User: The target here is a putative pre-16S rRNA nuclease from a Planctomycetota bacterium, possibly one domain of it, and the binder is a nanobody. These are the starting sequences.
Target: MGKLLGLDHGDKRFGIALSDAGKVIATPRRVVEGVAALWDAIGALVEEEDIEAIVLGLPLNMDGSEGPRARKVIEFSRELEKRTGLQVYFWDERLSSFEAESALSEAGVHGHKRKSKVDMVAAQIILQGYLNDLNEEPPVTQG
Starting nanobody: QVQLVESGGGLVQPGRSLRLSCAASGYTVNGQFWAWYRQAPGKQRELVASILQPNQPNYADSVKGRFTISRDNGKNTVYLQMNSLKPEDTAVYYCNVNLGEYWGQGTQVTVSS

Predicted starting complex, target first:
């Protein structure tokens, strides 16, 4: 019974969040700058935390259509699967940075530390959205 | 190995309905970006509908209000309900996942009197 890793694929930085083993609560974990450092960080987390799958934010347009970076993120997900051996699931990241900014402002986080916290809170929001959908009460199965 | 199998196409009169299905194996339907495309003879393949989150589907303008994309996680299947069909909807319909990572074989829809 493993944890899920949430990943926010930014321009320069990658936000990381983890779930608990019960897959109910997402917690922000760290921010990593650069793809080489990301591979090292994910490798360490997979080993340390018993990660069973990855949830990757997908940058769709606000109307739900393909965004300009969505293809690159999907191609990146294949490299993730190859390197980790883990399945990658997608979740909508359209509002995750906006929601992360709002949460940090309400918590009074300002200044230089804010940018790195935005990325990992965005990853938390992505992962938590996936977990909430995963744990929704199933529909009636009569057909 | 991921496989996508479309079904539900056919010949129908204008104004009628069809429901296309895309049965997936090797992927869970939850957590993946699903889409229906179509290609009419002599035309380029075009996006018809897409879905990642169940409450935020996307539709081409030409099908809004008539077509509905949905998914059933229990049956591992993605659907396209096509109502009020018009002759210009005639095409081969393809499901795909993740912007063309995998494609189904296509199912023909023909709308003709």
What does the nanobody hold on to?

Reply: The target belongs to a family linked to trimming ribosomal RNA precursors. The modelled site combines a greasy patch (Leu58, Leu60, Ile74, Phe90 and Trp91) with charged residues around it, including Arg71, Arg78, Arg94 and Asp133.

In the nanobody, numbered straight along the chain, CDR2 residue Leu52 covers the target's Leu58, Leu60, Phe90, Trp91 and Asp92. CDR3 residue Leu99 sits against the target's Glu66, Ala70, Arg71 and Ile74, and CDR1 residue Gly31 pairs backbone to backbone with the target's Phe90. Two salt bridges add charge pairing: binder Glu101 with target Arg78, and binder framework Arg71 with target Asp133.

Every structure is predicted, and each verdict on binding rests on how the predicted interface scores, not on a measurement. This starting design is the first parent.

User: Take CDR3 first. What happens with L99I?

Reply: L99I is predicted to bind worse, so the parent stays. Leu99 touches the target's Glu66, Ala70, Arg71 and Ile74, and its backbone hydrogen-bonds to Arg71. Ile99 keeps the other three but loses both contacts with Arg71. Elsewhere, Gln32 loses its hydrogen bond to the backbone of target Val88, while Asn58 gains contact with Asp63. The two side chains are equally greasy, so the difference probably lies in shape.

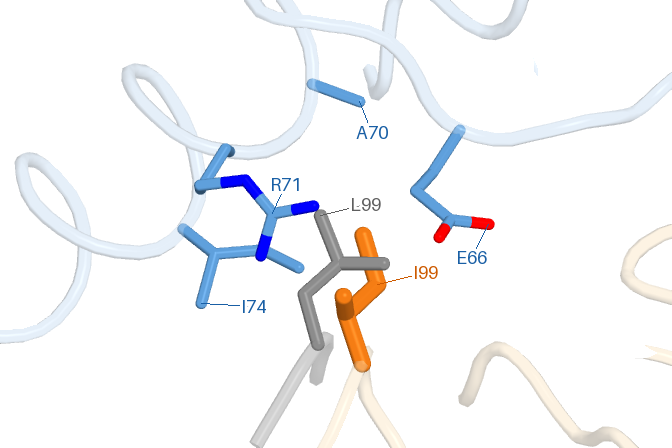
Close-up of L99I, with the old side chain in gray, the new one in orange and target residues Glu66, Ala70, Arg71 and Ile74 in blue. The close-ups each come from a single predicted structure, whose polar contacts are dashed; the description keeps to bonds found in a majority of the models.

User: And in CDR1, T28I/N30E/G31D together?

Reply: This trial comes out far behind in the prediction, and the parent is kept. Thr28 and Asn30 make only marginal contacts in the parent, Thr28 near the target's Gln87 and Tyr89, Asn30 near Tyr89, Tyr130, Asp133 and Leu134. Gly31 supplies the backbone pairing with Phe90. With all three changed, the model finds no placement it trusts, so there are no new contacts to read. One likely problem is Glu30, which brings a negative charge towards the target's negative Asp133, but the trial cannot divide the blame.

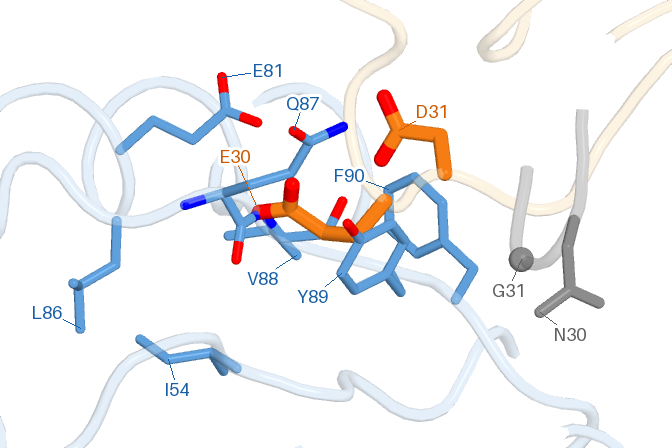
Close-up of N30E/G31D laid onto the earlier design's pose, with target residues including Glu81, Tyr89 and Phe90.

User: What about L52Y/Q53F/P57I in CDR2?

Reply: Affinity is expected to fall sharply, and the parent does not change. Leu52 is the broad greasy contact described above, Gln53 lies against the target's Trp91 and Asp92, and Pro57 has no steady contact to lose. The variant has no reliable predicted pose. Tyr52 and Phe53 are both bulkier than what they replace, so crowding is a plausible cause, though no single mutation can be singled out.

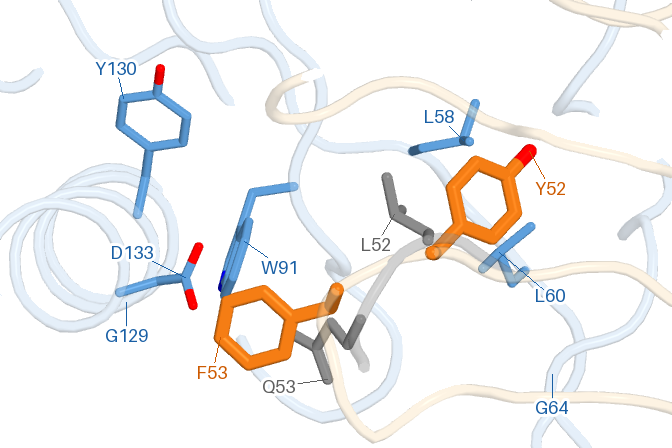
Close-up of L52Y/Q53F laid onto the earlier design's pose, with target residues including Leu58, Leu60 and Trp91.

User: Does Q53R on its own fare differently?

Reply: It is predicted to bind worse, though the drop is smaller than in the triple mutant, and the parent stays. Gln53 rests on the target's Trp91 and Asp92. An arginine could in principle pair with Asp92, yet the model does not place this variant with confidence. The contacts therefore leave the loss unexplained.

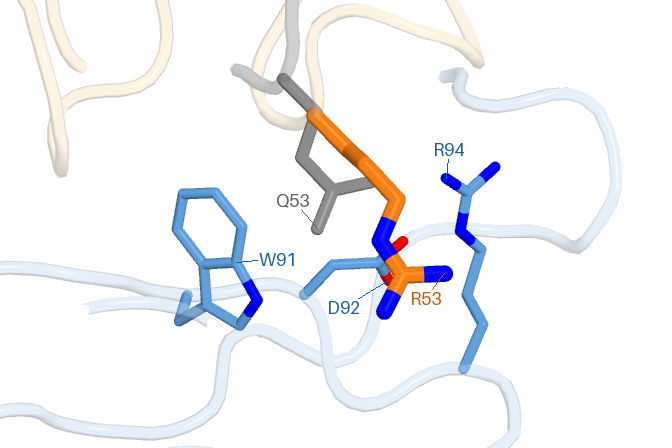
Close-up of Q53R, with target residues Trp91, Asp92 and Arg94.

User: Back at position 99, how does L99F do?

Reply: L99F is expected to hurt badly, and the parent remains in place. Leu99 fits against the target's Glu66, Ala70, Arg71 and Ile74, and with phenylalanine there the predicted pose is no longer dependable. Since this is a single mutation, the result belongs to Phe99 itself. The likeliest reason is size: the aromatic ring is larger than leucine's side chain.

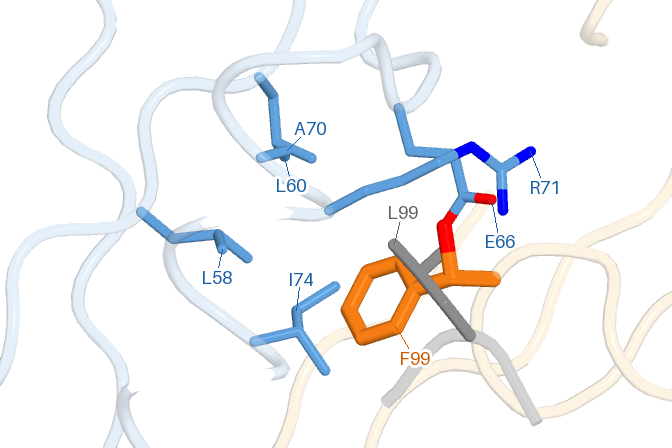
Close-up of L99F, with target residues including Glu66, Ala70, Arg71 and Ile74.

User: And Q56R/L99P?

Reply: The pair is predicted to bind much worse, leaving the parent as it was. In the parent, Gln56 hydrogen-bonds to the target's Arg94, and Leu99 makes its usual CDR3 contacts. Neither new residue can be placed reliably. Arg56 would set one positive charge near another, which probably doesn't help, but Pro99 changes at the same time and the two effects can't be separated.

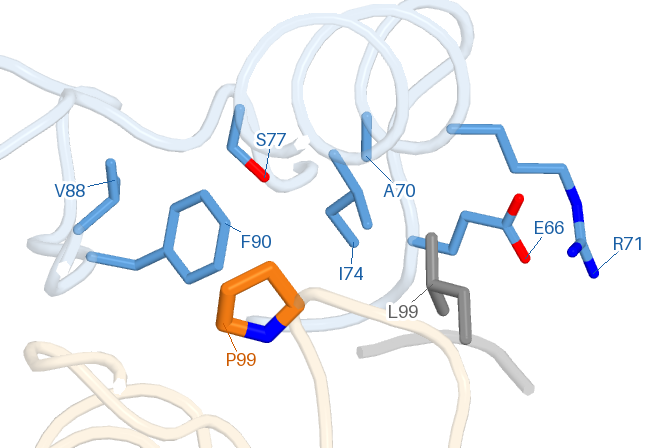
Close-up of L99P laid onto the earlier design's pose, with target residues including Glu66, Ala70, Arg71 and Ile74.

User: What does G31M/N98L do?

Reply: It falls far behind the parent in the prediction and is not carried forward. Gly31 pairs through its backbone with the target's Phe90, while Asn98 in CDR3 touches Ile74 and Phe90. No trustworthy pose emerges for the double mutant. Glycine has no side chain, so a long methionine at that spot may crowd the target, although Leu98 could share the blame.

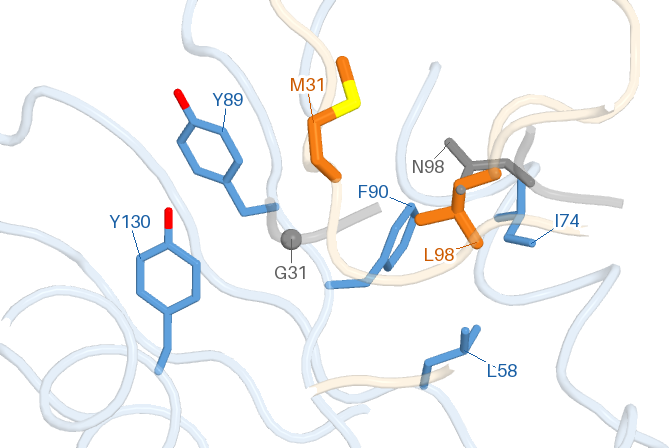
Close-up of G31M/N98L laid onto the earlier design's pose, with target residues including Ile74, Tyr89 and Phe90.

User: How about L52I/L99Y?

Reply: A large loss of affinity is expected, and the parent holds. Both mutations touch main greasy contacts: Leu52 over the target's Leu58, Leu60, Phe90 and Trp91, and Leu99 by Ala70 and Ile74. The model commits to no position for either new side chain. Tyr99, like Phe99 before it, is a bulky aromatic, so size may again be the trouble; the share due to Ile52 is unknown.

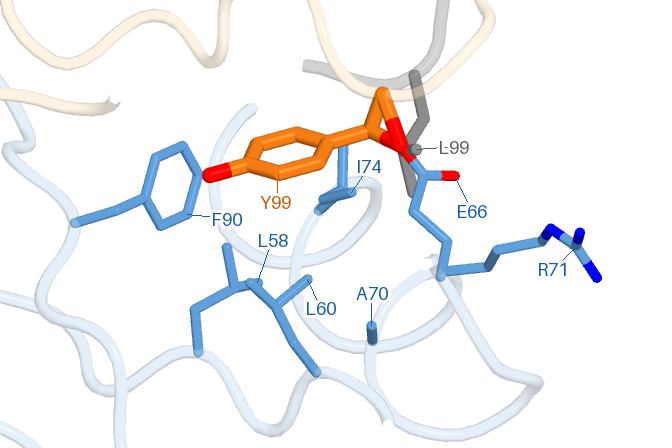
Close-up of L99Y, with target residues including Glu66, Ala70, Arg71 and Ile74.

User: And L52I/N98S/L99I?

Reply: This one is predicted to bind far worse, and the parent stands. The mutations affect Leu52, Leu99 and Asn98, the last of which touches the target's Ile74 and Phe90. The predicted pose is too uncertain to show what replaces those contacts. L99I alone gave a smaller drop, which suggests that Ile52, Ser98 or both add to the harm.

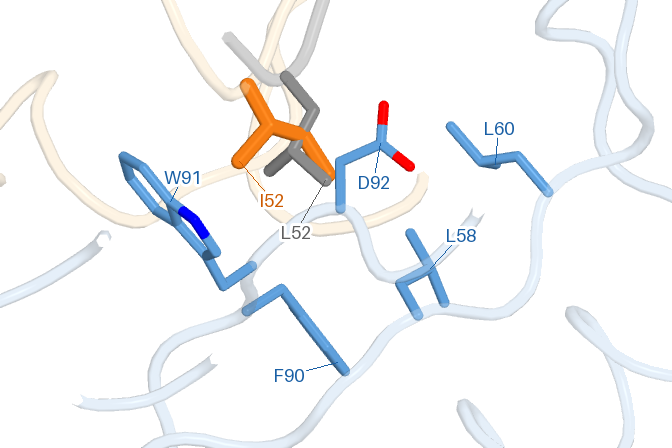
Close-up of L52I, with target residues Leu58, Leu60, Phe90, Trp91 and Asp92.

User: What about G31L/N98I?

Reply: It is expected to hurt a great deal, so the parent is unchanged. The same two positions were altered in G31M/N98L: Gly31 with its backbone pairing to the target's Phe90, and Asn98 against Ile74 and Phe90. Again there is no pose to rely on. A bulky side chain in place of glycine is a reasonable suspect, but position 98 has also changed.

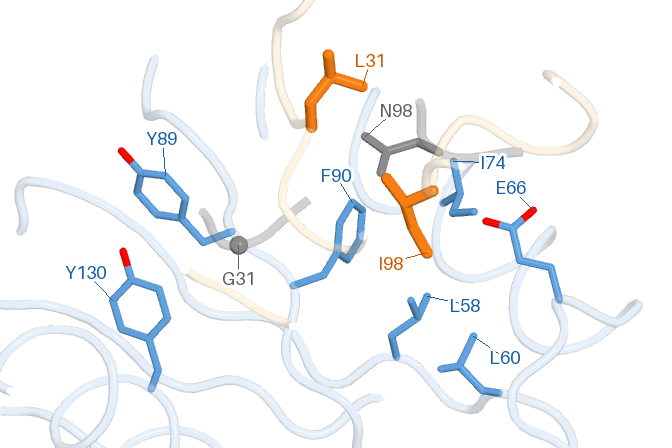
Close-up of G31L/N98I, with target residues including Ile74, Tyr89 and Phe90.

User: Now N30R by itself?

Reply: N30R is predicted to bind better, and it becomes the new parent. Asn30 made only marginal contacts. Arg30 packs against the target's Tyr130 and Leu134, forms a salt bridge with Asp133 and hydrogen-bonds to that residue's backbone. Opposite charges probably account for much of the gain. Around it, Thr28 now packs on Tyr89, and Asn98 trades its contact with Ile74 for a backbone hydrogen bond to Arg78.

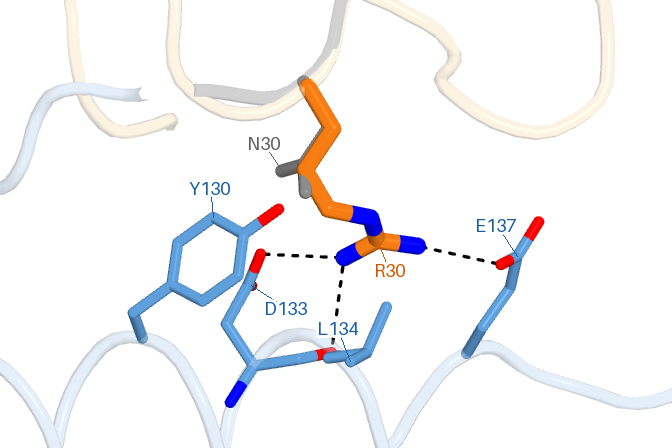
Close-up of N30R, with target residues Tyr130, Asp133, Leu134 and Glu137.

User: On that parent, what does T28F/G31V/N58T do?

Reply: It comes out far behind, and the N30R parent is retained. Thr28 touches the target's Tyr89, Gly31 pairs with Phe90, and Asn58 in CDR2 sits on Gly64 and Ser65. None of the replacements has a dependable predicted position. Val31 again adds a side chain where glycine has none, a possible cause that the other two mutations keep from being certain.

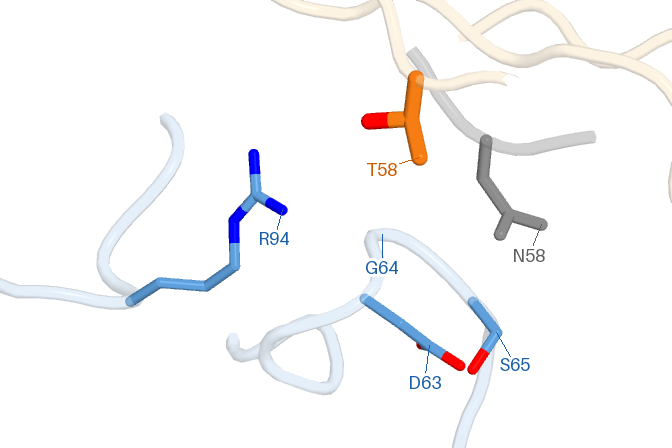
Close-up of N58T, with target residues Asp63, Gly64, Ser65 and Arg94.

User: And T28V/R30Y?

Reply: The pair is predicted to bind worse, and the parent stays. Here the pose can be read. Tyr30 still packs on the target's Tyr130 and Asp133, reaches Pro139 and hydrogen-bonds to Asp133, but the salt bridge and the contact with Leu134 are gone. Val28 gives up Tyr89 for a marginal contact with Thr141. Losing the positive charge opposite Asp133 fits the result, with Val28 perhaps contributing.

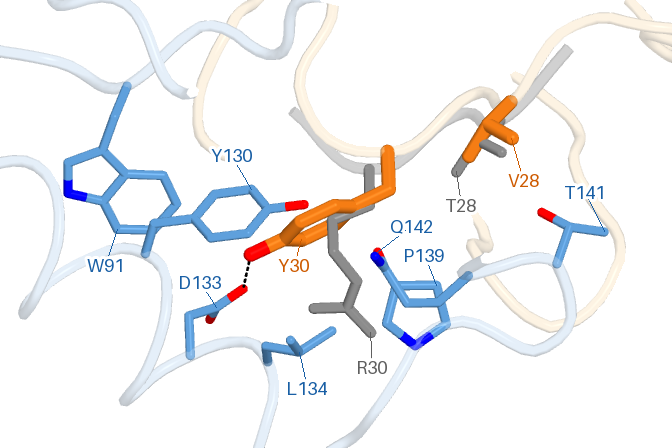
Close-up of T28V/R30Y, with target residues including Tyr130, Asp133, Leu134 and Pro139.

User: What if R30Y is paired with L99F?

Reply: Then affinity is expected to drop steeply, and the parent is kept. Arg30 has its salt bridge to the target's Asp133, and Leu99 in this parent packs on Glu66, Arg71 and Ile74. The double mutant has no confident placement. L99F was also very damaging alone in the starting design, so Phe99 may well be a large part of this, although it isn't isolated in the present parent.

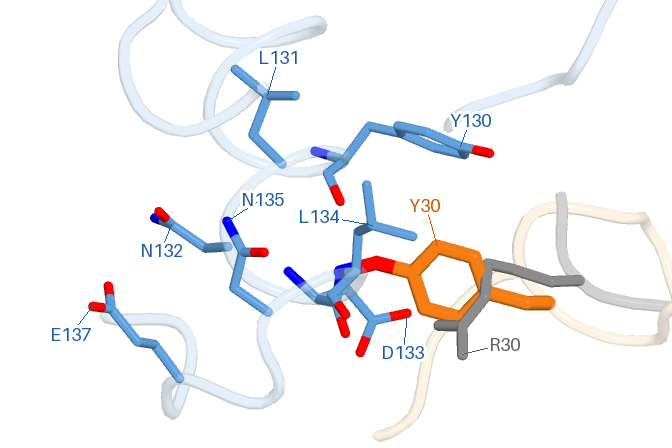
Close-up of R30Y, with target residues including Tyr130, Asp133, Leu134 and Glu137.

User: Next, S50G/L52G?

Reply: This trial is predicted to bind far worse, and the parent does not move. Ser50 is only marginally near the target's Gly64, whereas Leu52 spans Leu58, Leu60, Phe90, Trp91 and Asp92. The model can't settle the variant's pose. Gly52 has no side chain to cover that greasy surface, which is the likelier source of the loss, though the two mutations were not tested apart.

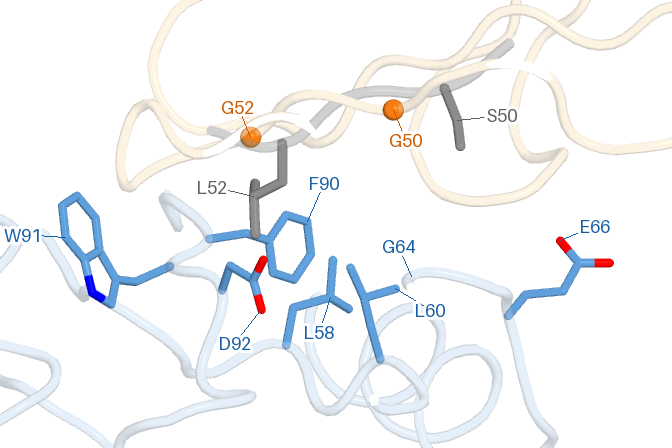
Close-up of S50G/L52G, with target residues including Leu58, Leu60, Phe90 and Trp91.

User: And L52T/N98S/L99K?

Reply: It is expected to reduce affinity severely, so the parent remains. Leu52 and Leu99 make greasy contacts, while Asn98 touches the target's Phe90 and hydrogen-bonds to Arg78 through its backbone. No new contacts can be read with confidence. Thr52 and Lys99 are both more polar than leucine, a poor match for greasy neighbours, but the three effects are entangled.

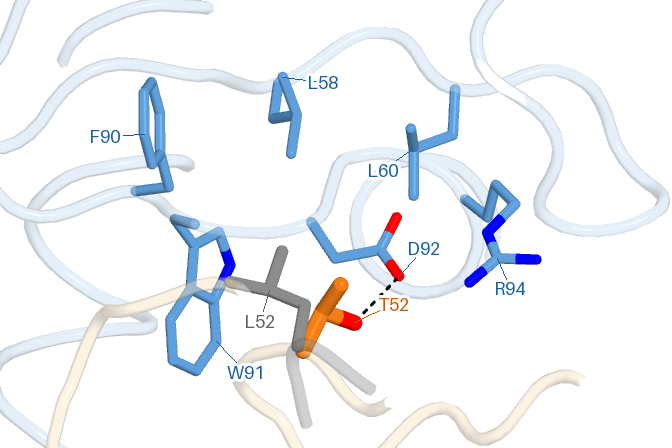
Close-up of L52T, with target residues including Leu58, Leu60, Phe90 and Trp91.

User: What does Q53T/N58H do?

Reply: It comes out ahead in the prediction and becomes the parent. His58 keeps Asn58's packing on the target's Gly64 and Ser65 and adds a hydrogen bond from its side chain to the backbone of Asp63. Thr53 stays on Trp91 but loses Asp92. The new polar contact is a plausible source of the gain, yet the pair was tested only together.

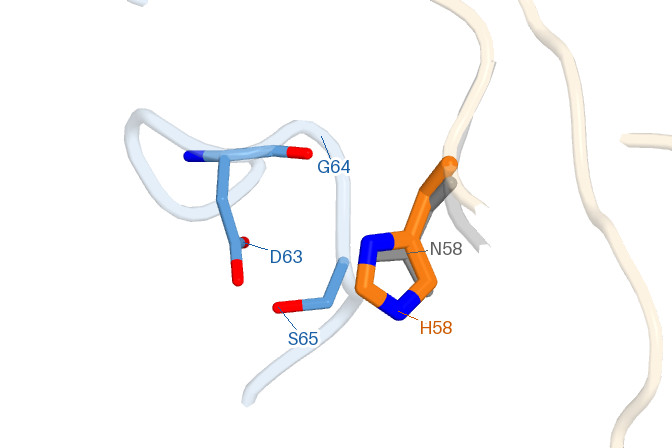
Close-up of N58H, with target residues Asp63, Gly64 and Ser65.

User: And Q32N/F33L/Q56S on top of that?

Reply: The triple mutant is predicted to bind better, and it takes over as the parent. The contacts don't readily explain why. Asn32 loses Gln32's hydrogen bond to the backbone of target Val88, Leu33 keeps Leu58 but not Leu60 or Glu66, and Ser56 gives up the hydrogen bond and packing on Arg94. Elsewhere, Arg30 packs on Asp133 but loses the hydrogen bond to its backbone, Thr53 regains Asp92, and Asn98 regains Ile74 but loses its bond to Arg78. Thr28 also lets go of Tyr89. Which mutation matters most is unknown.

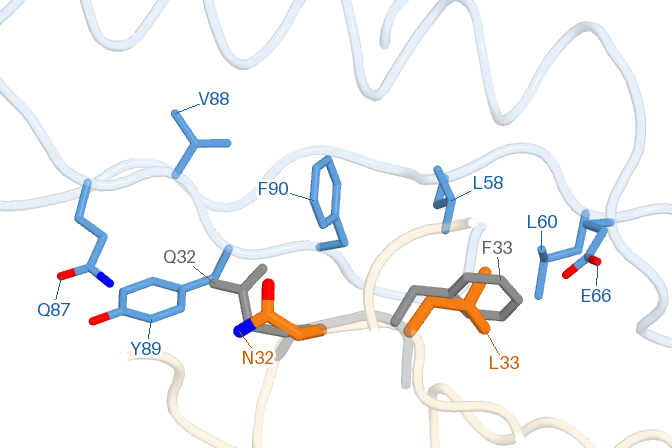
Close-up of Q32N/F33L, with target residues including Leu58, Val88, Tyr89 and Phe90.

User: So which design is the overall best, and what does this target want from a binder?

Reply: The best is that last parent, carrying N30R, Q32N, F33L, Q53T, Q56S and N58H. It is predicted to bind far better than the starting design, with a confident modelled interface.
Final nanobody: QVQLVESGGGLVQPGRSLRLSCAASGYTVRGNLWAWYRQAPGKQRELVASILTPNSPHYADSVKGRFTISRDNGKNTVYLQMNSLKPEDTAVYYCNVNLGEYWGQGTQVTVSS

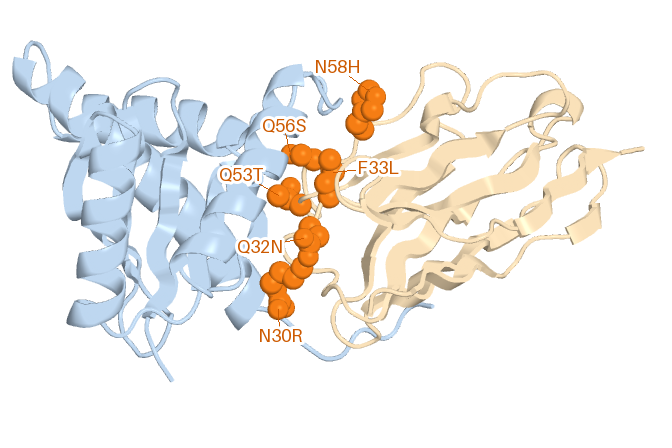
The whole final complex, with the target in pale blue, the binder in pale orange and the side chains that differ from the start as orange spheres.

The predictions favor keeping leucine at 52 and 99, against the target's greasy surface. At 99, isoleucine and phenylalanine each lost alone, and proline, tyrosine and lysine lost in combinations. At 52, tyrosine, isoleucine, glycine and threonine all lost, but always alongside other mutations.

Position 30 wants a positive charge facing the target's Asp133; in the final model Arg30 also bridges to Glu137. An acid there is best avoided, and tyrosine looks weaker, though both were tested only in company. Gly31 is best left alone, since every trial that replaced it lost badly, never by itself. Asn98 also looks worth keeping, with the same caveat.

In CDR2, His58 and Thr53 are favored as a pair, while arginine at 53 lost alone. Asn32, Leu33 and Ser56 are favored only as a set, and arginine at 56, near the target's Arg94, appeared in a losing pair. Finally, binder Glu101 with target Arg78 and binder Arg71 with target Asp133 are salt bridges present at both start and finish. They were never altered, so keeping them is sensible but untested.